# Designing a Minibinder against an Integrase Core Domain Protein

A phenylalanine sits on a loop of the target, a greasy aromatic ring next to a helix rich in arginine. A binder here has to satisfy both neighbors: nonpolar surface for the ring, and something that tolerates or answers positive charge. The target is an integrase core domain protein from Eubacteriales, and the sequence shown may be only one domain of it. The binder is a 73-residue minibinder.

Structures and verdicts alike are computed, not measured: modelling alone decides whether a change is said to strengthen, weaken or preserve binding.

Target sequence: MSQRKKNILRQQFQADRPNQIWVSDVTCFKLGNHYLYTCMILDLFSCKVIAYKISKKNSTQLITSTFKIAWEQRTPEAKLIFHSDRGSQYASRRFRQLLHERFIVQSFSNSGKPHDNAVAESFFATFKKEEAYRKNYTSEADFKWRVDSYIEFYNTQRPHHTLKNLTPCQVEDVFMKGNA

Starting binder: MKNYTEGEKKYLREMLSLLIRFEKINLADVQEEFRKYLASGNPDPEEIADYRERIADYRETLEDSIRKYREVQ

Folding the sequences together gives this model.
Amino acid sequence: MSQRKKNILRQQFQADRPNQIWVSDVTCFKLGNHYLYTCMILDLFSCKVIAYKISKKNSTQLITSTFKIAWEQRTPEAKLIFHSDRGSQYASRRFRQLLHERFIVQSFSNSGKPHDNAVAESFFATFKKEEAYRKNYTSEADFKWRVDSYIEFYNTQRPHHTLKNLTPCQVEDVFMKGNA
Amino acid sequence: MKNYTEGEKKYLREMLSLLIRFEKINLADVQEEFRKYLASGNPDPEEIADYRERIADYRETLEDSIRKYREVQ
């Protein structure tokens, strides 16, 4: 990546309000003889998980469904940046068109540049360590229930050091009250 | 869409300018990926056709954004 391209991306990854930058990734968890895939979307301003979905298939439909949940709940400004890796689902024509129709800027991480978004990478790593790999799951329903519970805990109760020890929901509440 | 206030025009120009900038980056990335694939020594004709289709899609997206930007001017 050229120096000019890197400089532009760094200028664009500082969020000072909700719904400026969304970051998304898919995590994989083995349950018995099959895999469960969780797509999550975070708002980079607050680090809040604003949408997620679990599926047996790592498909473009998983990504588009998760995005539509976030879109319907947040009704973001037209200057939204959606950031992900260059996985086939995120780079698919269907997903690219879905974002383009909404004037959403699509940004992709570089394979040779770790910590393109250290906050998002930290969240996904923490989710794996604190929930996906530390718990014994007996079923898909059990996994879904625990993911639901963890995300609720993460958004509403878990303080985040980089957020001055506020929870993601508290960060958004403070912003909304200051702009009401 | 063609009867915007000056404030709306400023907002659309800023939005479309940012969109165009990233779409140029994304197109350049796919073009570089294709160039590297062609240099790999034994490119598969089906993969070449796939790259060309993807590049055309990215170019069409960029051209659409540029057209909209010009319409706001």
């Amino acid at each position: 990546m050229s120096q000019r391209k890197k400089n532009i991306l760094r200028q664009q990854f500082q969020a000072d309000r909700p719904n400026q930058i969304w970051v998304s990734d898919v995590t994989c968890f083995k349950l018995g003889n099959h895999y469960l895939y969780t797509c999550m979307i975070l708002d980079l301003f607050s680090c809040k998980v604003i949408a997620y979905k679990i599926s047996k298939k790592n498909s473009t439909q998983l990504i588009t469904s998760t995005f539509k949940i976030a879109w319907e709940q947040r009704t973001p400004e037209a200057k939204l940046i959606f950031h992900s890796d260059r996985g086939s689902q995120y780079a698919s024509r269907r997903f690219r068109q879905l974002l383009h129709e909404r004037f959403i800027v699509q940004s992709f991480s570089n394979s040779g540049k770790p910590h393109d978004n250290a906050v998002a990478e930290s969240f996904f790593a923490t989710f794996k360590k604190e929930e996906a790999y530390r718990k014994n799951y007996t079923s898909e329903a059990d996994f879904k229930w625990r993911v639901d519970s963890y995300i609720e805990f993460y958004n509403t109760q878990r303080p985040h050091h980089t957020l001055k020890n506020l929870t993601p929901c508290q960060v958004e509440d403070v912003f909304m009250k200051g702009n009401a | 869409m063609k009867n915007y206030t000056e404030g709306e025009k400023k907002y659309l120009r800023e939005m479309l300018s940012l969109l165009i900038r990233f779409e140029k980056i994304n197109l350049a990335d796919v073009q570089e990926e294709f160039r590297k694939y062609l240099a790999s020594g034994n490119p598969d004709p089906e993969e070449i056709a796939d790259y060309r289709e993807r590049i055309a899609d990215y170019r069409e997206t960029l051209e659409d954004s540029i057209r909209k930007y010009r319409e706001v001017q």

The loop phenylalanine is the target's Phe103. Beside it run Val105, Gln106, Ser107 and Phe108, while Arg93, Arg96, Gln97 and His100 line the neighboring helix, and Arg86 sits on a loop nearby. In the starting model, binder helix 1 lays Leu16 and Leu19 against Phe103 and Phe22 against Val105. Binder helix 2 faces the arginines with Asp57 and Tyr58, and His100 with Thr61 and Asp64. Each trial below is made on the running best, which at first is this starting design.

## 1. p.Asp57Ile/p.Thr61Ile

What happens when two polar residues on helix 2 both become isoleucine?

The pair is predicted to be harmful, and the running best stays as it is. Before the change, Asp57 forms a salt bridge with target Arg93 and Thr61 rests against His100. Afterwards the binder sits differently: Ile57 lies on Ala118 and Ile61 on Val119, with the backbone of residue 61 hydrogen-bonding to Arg158. One inference is that, on this background, the greasy side chains find nonpolar partners more easily away from the intended site.

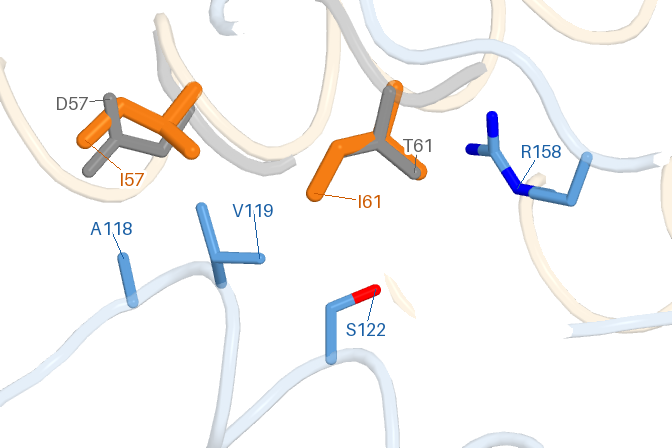
Close-up of p.Asp57Ile/p.Thr61Ile, old side chains gray, new ones orange and target residues Ala118, Val119, Ser122 and Arg158 blue, with the old binder laid onto the new pose. The close-ups each come from a single predicted structure, whose polar contacts are dashed; the text goes by what most predictions agree on, which may be fewer bonds.

## 2. p.Tyr58Phe/p.Ser65Ala

Can helix 2 give up two hydroxyl groups, one from Tyr58 and one from Ser65?

In this combination, the loss is predicted to be strongly harmful, so neither change is kept. Tyr58 lies against target Arg96, and Ser65 only grazes His100. With both altered, the model finds no placement it can trust, which leaves no new contacts to read. The old contacts do not explain so large an effect from such small edits.

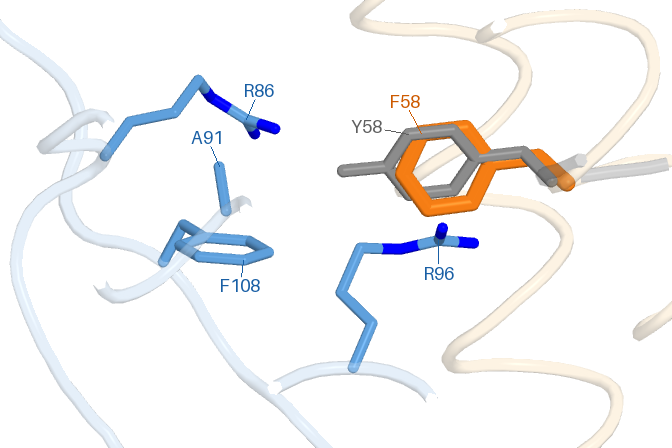
Close-up of p.Tyr58Phe near target residues Arg86, Ala91, Arg96 and Phe108, with the variant laid onto the earlier design's pose.

## 3. p.Asp29Asn/p.Asp57Ile/p.Tyr58Phe

What if two acids, Asp29 on helix 1 and Asp57 on helix 2, turn neutral while Tyr58 becomes phenylalanine?

Together these changes are predicted to be strongly harmful, and the running best is unchanged. Asp29 bridges to target Lys5 and Arg86, Asp57 bridges to Arg93, and Tyr58 covers Arg96. The variant has no reliable modelled position. Neutral asparagine and isoleucine cannot form those salt bridges, which may contribute, though the three effects cannot be separated.

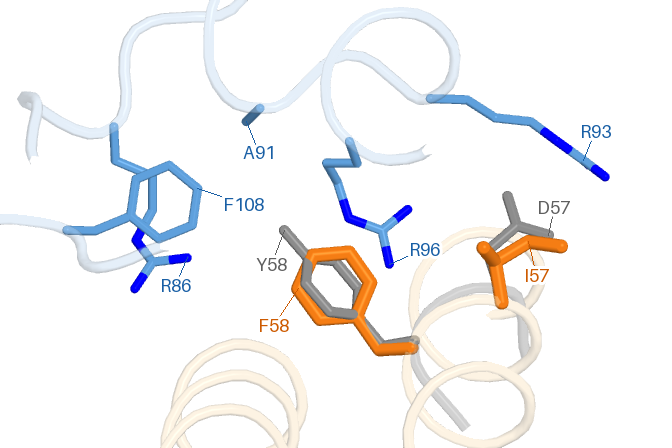
Close-up of p.Asp57Ile and p.Tyr58Phe near target residues Arg86, Ala91, Arg93, Arg96 and Phe108, with the variant laid onto the earlier design's pose.

## 4. p.Val30Leu/p.Tyr58Phe

Does phenylalanine at 58 fare differently when Val30, on helix 1, grows to leucine?

This pair is predicted to be helpful, and both changes are carried forward. Tyr58 met only Arg96, whereas Phe58 lies against target Arg86, Ala91, Arg96 and Phe108. Residue 30 grazes Arg86 before and after. Elsewhere, binder Glu33 gains a salt bridge with Arg86 as Asp29 loses its own, and Tyr11 gives up a hydrogen bond to the backbone of Ala78. The fully nonpolar ring probably suits this mixed surface, but the pair shares the credit.

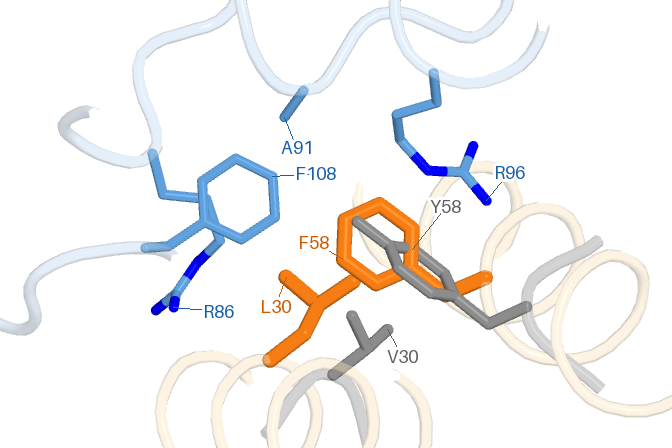
Close-up of p.Val30Leu/p.Tyr58Phe with target residues Arg86, Ala91, Arg96 and Phe108.

## 5. p.Arg54Met/p.Asp57Ile/p.Asp64Ser

Can helix 2 shed three charges at once, at Arg54, Asp57 and Asp64?

The answer is predicted to be strongly harmful, and the running best stands. Arg54 has no steady partner on the target. Asp57 bridges to Arg93 while its backbone hydrogen-bonds to Arg96, and Asp64 hydrogen-bonds to His100. The altered binder has no dependable modelled pose. Serine is shorter than aspartate and uncharged, so it may serve His100 less well, but this trial cannot isolate that change.

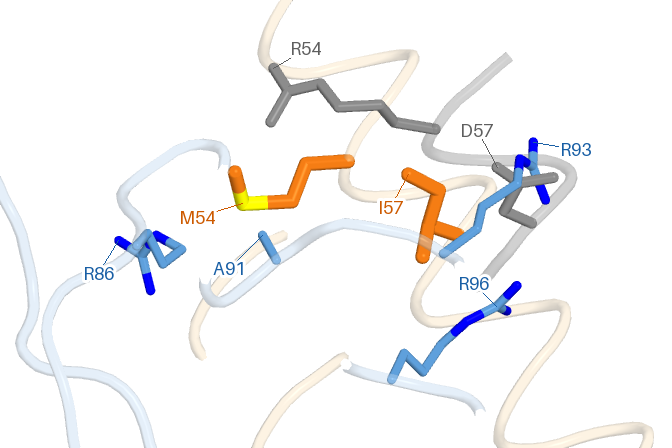
Close-up of p.Arg54Met and p.Asp57Ile with target residues Arg86, Ala91, Arg93 and Arg96.

## 6. p.Thr61Ile/p.Asp64Ser

What if only the far half of helix 2 changes, with isoleucine at 61 and serine at 64?

This too is predicted to be strongly harmful, and nothing is carried forward. Thr61 hydrogen-bonds to target Arg96 and rests on His100, which Asp64 also holds by a hydrogen bond. After the changes, the model cannot place the binder with confidence. Two polar links are put at risk together; losing both may be costly, though their shares remain unknown.

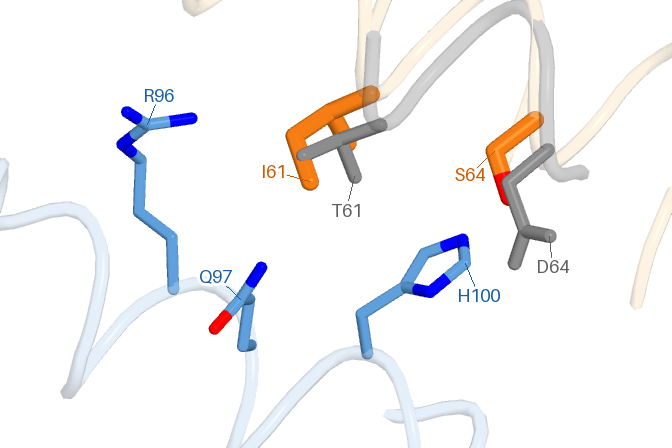
Close-up of p.Thr61Ile/p.Asp64Ser with target residues Arg96, Gln97 and His100.

## 7. p.Leu19Ile/p.Asp57Ile/p.Thr61Ile

Do isoleucines at 57 and 61 do better when Leu19, on helix 1, becomes isoleucine as well?

The trio is predicted to be harmful, so the running best remains. Leu19 sits on target Phe103 and Val105, but in the new model Ile19 meets Tyr150 and Phe153 instead. Ile57 lands on Ala118 and Ile61 on Val119, with the links to Arg93, Arg96 and His100 gone. The whole binder has moved; the contacts show where it goes, not which change sends it there.

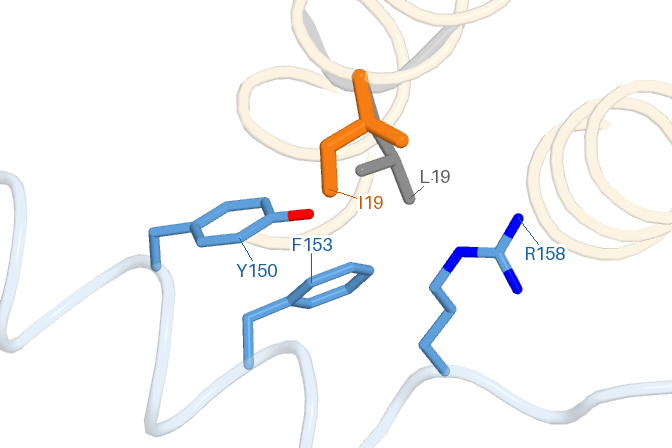
Close-up of p.Leu19Ile with target residues Tyr150, Phe153 and Arg158, with the old binder laid onto the new pose.

## 8. p.Arg54Met/p.Thr61Ile/p.Ser65Ala

How does isoleucine at 61 behave alongside methionine at 54 and alanine at 65, all on helix 2?

This set is predicted to be helpful, and all three changes join the running best. Arg54 had no steady contact, and Met54 just brushes target Ala91. Ile61 loses the hydrogen bond to Arg96 but lies against both Arg96 and His100; residue 65 still only skims His100. On helix 1, Leu19 gains contact with His100, and Glu23 exchanges a hydrogen bond to His100 for a salt bridge with Arg96. Removing positive Arg54 from an arginine-rich neighborhood may ease repulsion, though no single change can claim the gain.

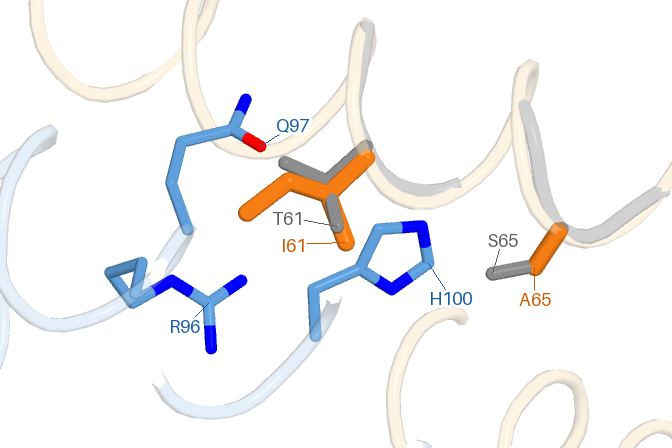
Close-up of p.Thr61Ile/p.Ser65Ala with target residues Arg96, Gln97 and His100.

## 9. p.Leu16Val/p.Phe22Ala/p.Phe58Leu

Can three nonpolar residues, two on helix 1 and one on helix 2, be trimmed to smaller ones?

Trimming them is predicted to be strongly harmful, and the running best is kept. Leu16 covers target Phe103; Phe22 fills in against Leu9, Gln12, Val105 and Ser107; Phe58 spans Arg86, Ala91, Arg96 and Phe108. No trustworthy pose emerges for the variant. All three replacements offer less nonpolar surface, a likely reason for the loss, without showing which matters most.

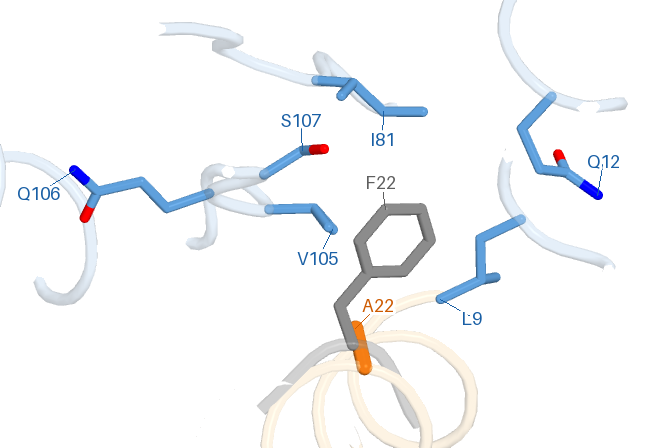
Close-up of p.Phe22Ala near target residues Leu9, Gln12, Ile81, Val105, Gln106 and Ser107, with the variant laid onto the earlier design's pose.

## 10. p.Glu33Trp/p.Phe58Arg

What if an acid on helix 1 becomes tryptophan while the ring at 58 becomes arginine?

The swap is predicted to be strongly harmful, and neither change is adopted. Glu33 forms a salt bridge with target Arg86, and Phe58 touches that same arginine along with Ala91, Arg96 and Phe108. The new binder cannot be placed reliably. Removing a negative charge and adding a positive one beside target arginines plausibly invites repulsion.

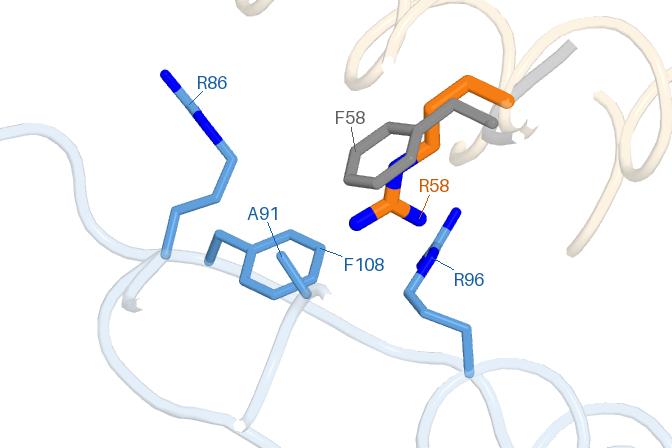
Close-up of p.Phe58Arg near target residues Arg86, Ala91, Arg96 and Phe108, with the variant laid onto the earlier design's pose.

## 11. p.Phe22Met/p.Asp64Tyr

Can flexible methionine stand in for Phe22, while a tyrosine replaces Asp64?

Together they are predicted to be strongly harmful, leaving the running best in place. Phe22 loses its place against target Leu9, Gln12, Val105 and Ser107, and Met22 merely skims Lys129 and Glu130. Asp64 gives up its hydrogen bond to His100; Tyr64 instead hydrogen-bonds to the backbone of Gln157 and rests on Pro159. The binder has shifted to another surface. Tyrosine is far bulkier than aspartate and uncharged, so it may not fit the old spot by His100, but Met22 could be equally to blame.

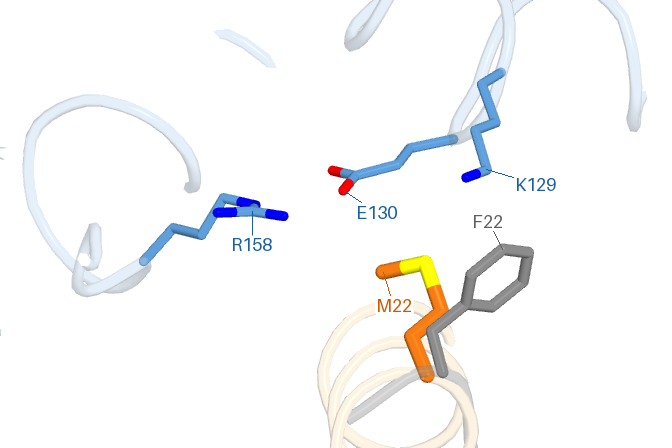
Close-up of p.Phe22Met with target residues Lys129, Glu130 and Arg158, with the old binder laid onto the new pose.

## 12. p.Leu19Ile/p.Asp57Ile

What do isoleucines at 19 and 57 do now that Met54, Ile61 and Ala65 are in place?

Here they are predicted to be helpful, and both enter the running best. Ile19 keeps target Phe103, trading His100 for Val105. Asp57 gives up its salt bridge with Arg93, yet Ile57 lies against both Arg93 and Arg96. Met54 now rests on Arg86 and Ala91, and Ile61 adds Gln97. Arginine has a long nonpolar stretch beneath its charge, which may be what Ile57 uses. Trial 7 has the same isoleucines at 19, 57 and 61 but lacks Met54 and Ala65, so that pair appears to make the difference.

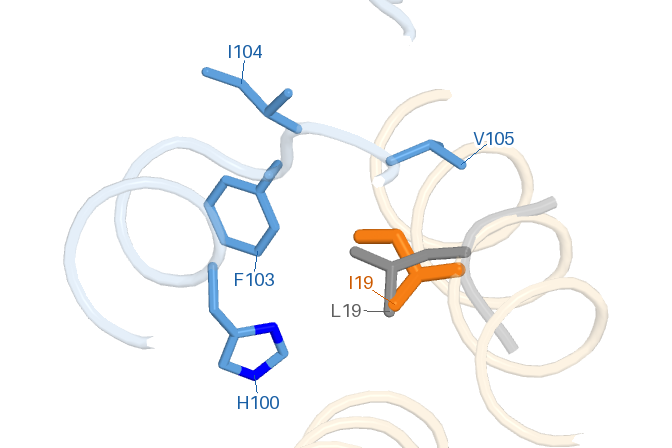
Close-up of p.Leu19Ile with target residues His100, Phe103, Ile104 and Val105.

## 13. p.Glu23Thr/p.Glu33Trp/p.Phe58Tyr

Can helix 1 lose two acids while residue 58 returns to tyrosine?

The combination is predicted to be strongly harmful, and the running best holds. Glu23 bridges to target Arg96 and Glu33 to Arg86, while Phe58 lies across Arg86, Ala91, Arg96 and Phe108. The variant yields no pose worth trusting. Neither threonine nor tryptophan carries the negative charge those arginines were paired with, a probable part of the cost.

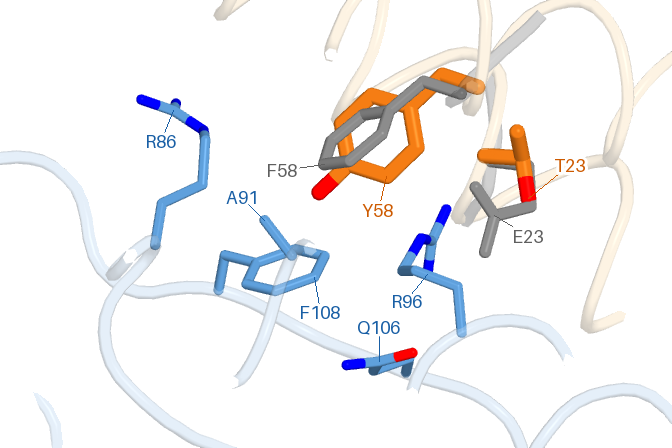
Close-up of p.Glu23Thr and p.Phe58Tyr near target residues Arg86, Ala91, Arg96, Gln106 and Phe108, with the variant laid onto the earlier design's pose.

## 14. p.Met15Ser/p.Glu60Tyr

What if Met15 on helix 1 shrinks to serine and Glu60 on helix 2 becomes tyrosine?

This pair is predicted to be harmless, about level with the running best, which is therefore retained without it. Ser15 still touches target Lys79, as Met15 did. Glu60 loses its salt bridge with Arg93, and Tyr60 just grazes Gln97. Ile61 also leaves Gln97, and Asp64 no longer rests on His100. In exchange, Tyr11 settles on Ala78 and Glu14 bridges to Lys79. Gains and losses may simply cancel.

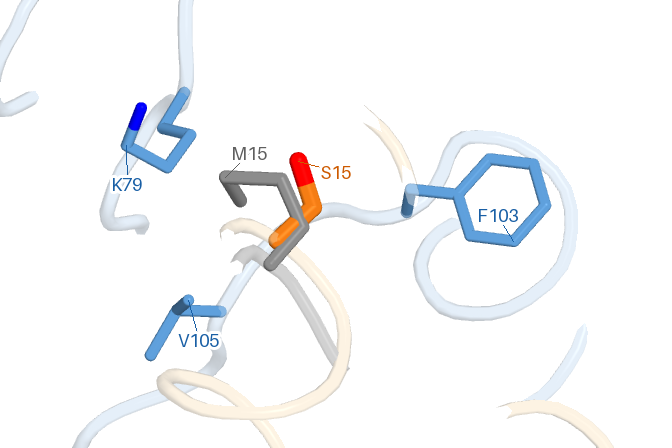
Close-up of p.Met15Ser with target residues Lys79, Phe103 and Val105.

## 15. p.Arg21Tyr/p.Phe22Tyr/p.Ile57Lys

How do two neighboring tyrosines on helix 1 fare with a lysine at 57 on helix 2?

They are predicted to be strongly harmful, and none is kept. Arg21 only brushes target Ile8, Phe22 sits on Val105 and Ser107, and Ile57 covers Arg93 and Arg96. No confident arrangement survives. Lysine puts a positive charge where two arginines already sit, a likely source of repulsion, though the tyrosines may add to the harm.

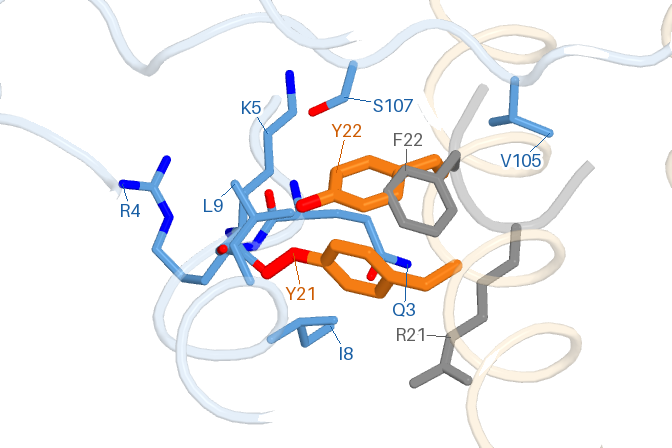
Close-up of p.Arg21Tyr and p.Phe22Tyr with target residues Gln3, Arg4, Lys5, Ile8, Leu9, Val105 and Ser107.

## 16. p.Arg21Pro/p.Ala65Ile

Can two positions at the edge of the contact, Arg21 on helix 1 and Ala65 on helix 2, take proline and isoleucine?

The pair is predicted to be strongly harmful, and the running best stays. Arg21 scarcely meets target Ile8, and Ala65 scarcely meets His100, so lost contacts do not account for the result. The model cannot settle the new binder. Proline fits poorly inside a helix, so damage to helix 1 itself is a reasonable suspicion; the bulkier Ile65 may also play a part.

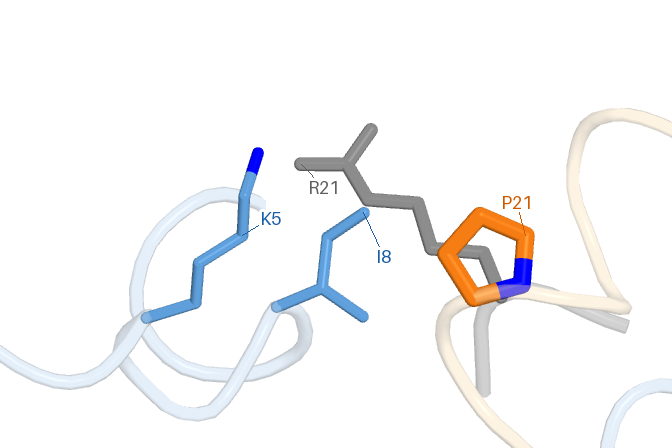
Close-up of p.Arg21Pro near target residues Lys5 and Ile8, with the variant laid onto the earlier design's pose.

## What this target wants from a binder

The overall best is the design from trial 12, carrying p.Leu19Ile/p.Val30Leu/p.Arg54Met/p.Asp57Ile/p.Tyr58Phe/p.Thr61Ile/p.Ser65Ala. Taken together, these changes are predicted to be strongly helpful relative to the start, and the modelled interface is confident.

Final binder: MKNYTEGEKKYLREMLSLIIRFEKINLADLQEEFRKYLASGNPDPEEIADYREMIAIFREILEDAIRKYREVQ

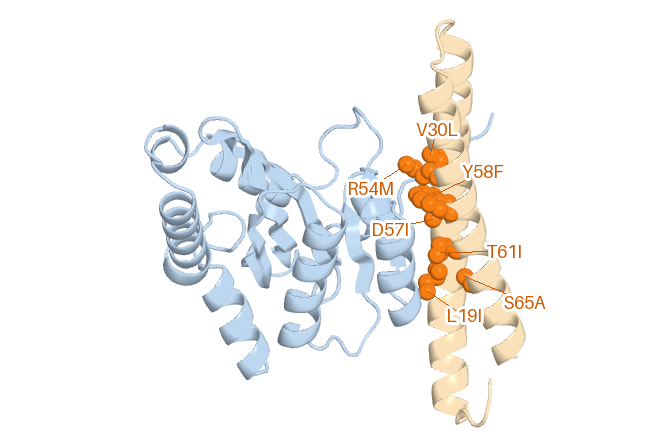
The whole final complex, target pale blue and binder pale orange, with the side chains that differ from the start as orange spheres.

On helix 1, the predictions favor a nonpolar strip: Leu12, Leu16 and Ile19 against target Phe103, with Leu18, Ile19 and Phe22 on Val105. Phe22 looks worth keeping, since alanine, methionine and tyrosine all appear only in strongly harmful sets, though never alone. Asn26 adds a hydrogen bond to the backbone of Gln106.

On helix 2, they favor nonpolar side chains lying along the arginines: Met54, Ile57, Phe58 and Ile61. These depend on company. Each also appears in harmful sets, and the isoleucines at 57 and 61 hold the site only in designs that have Met54 and Ala65. At 58, leucine, arginine and a return to tyrosine all sit in strongly harmful combinations.

Negative charge still has its place. Glu23 and Glu33 pair with Arg96 and Arg86, and Asp64 holds His100; every set that replaces one of them is predicted to be strongly harmful, with the blame shared among partners. Glu60 and Met15 look more forgiving, judging from one joint trial.

What the predictions advise against is added positive charge near Arg86, Arg93 and Arg96, smaller side chains in the nonpolar strip, and proline within helix 1. Position 21 deserves caution too: it has little contact, yet both sets that change it fare badly, for reasons the contacts leave open.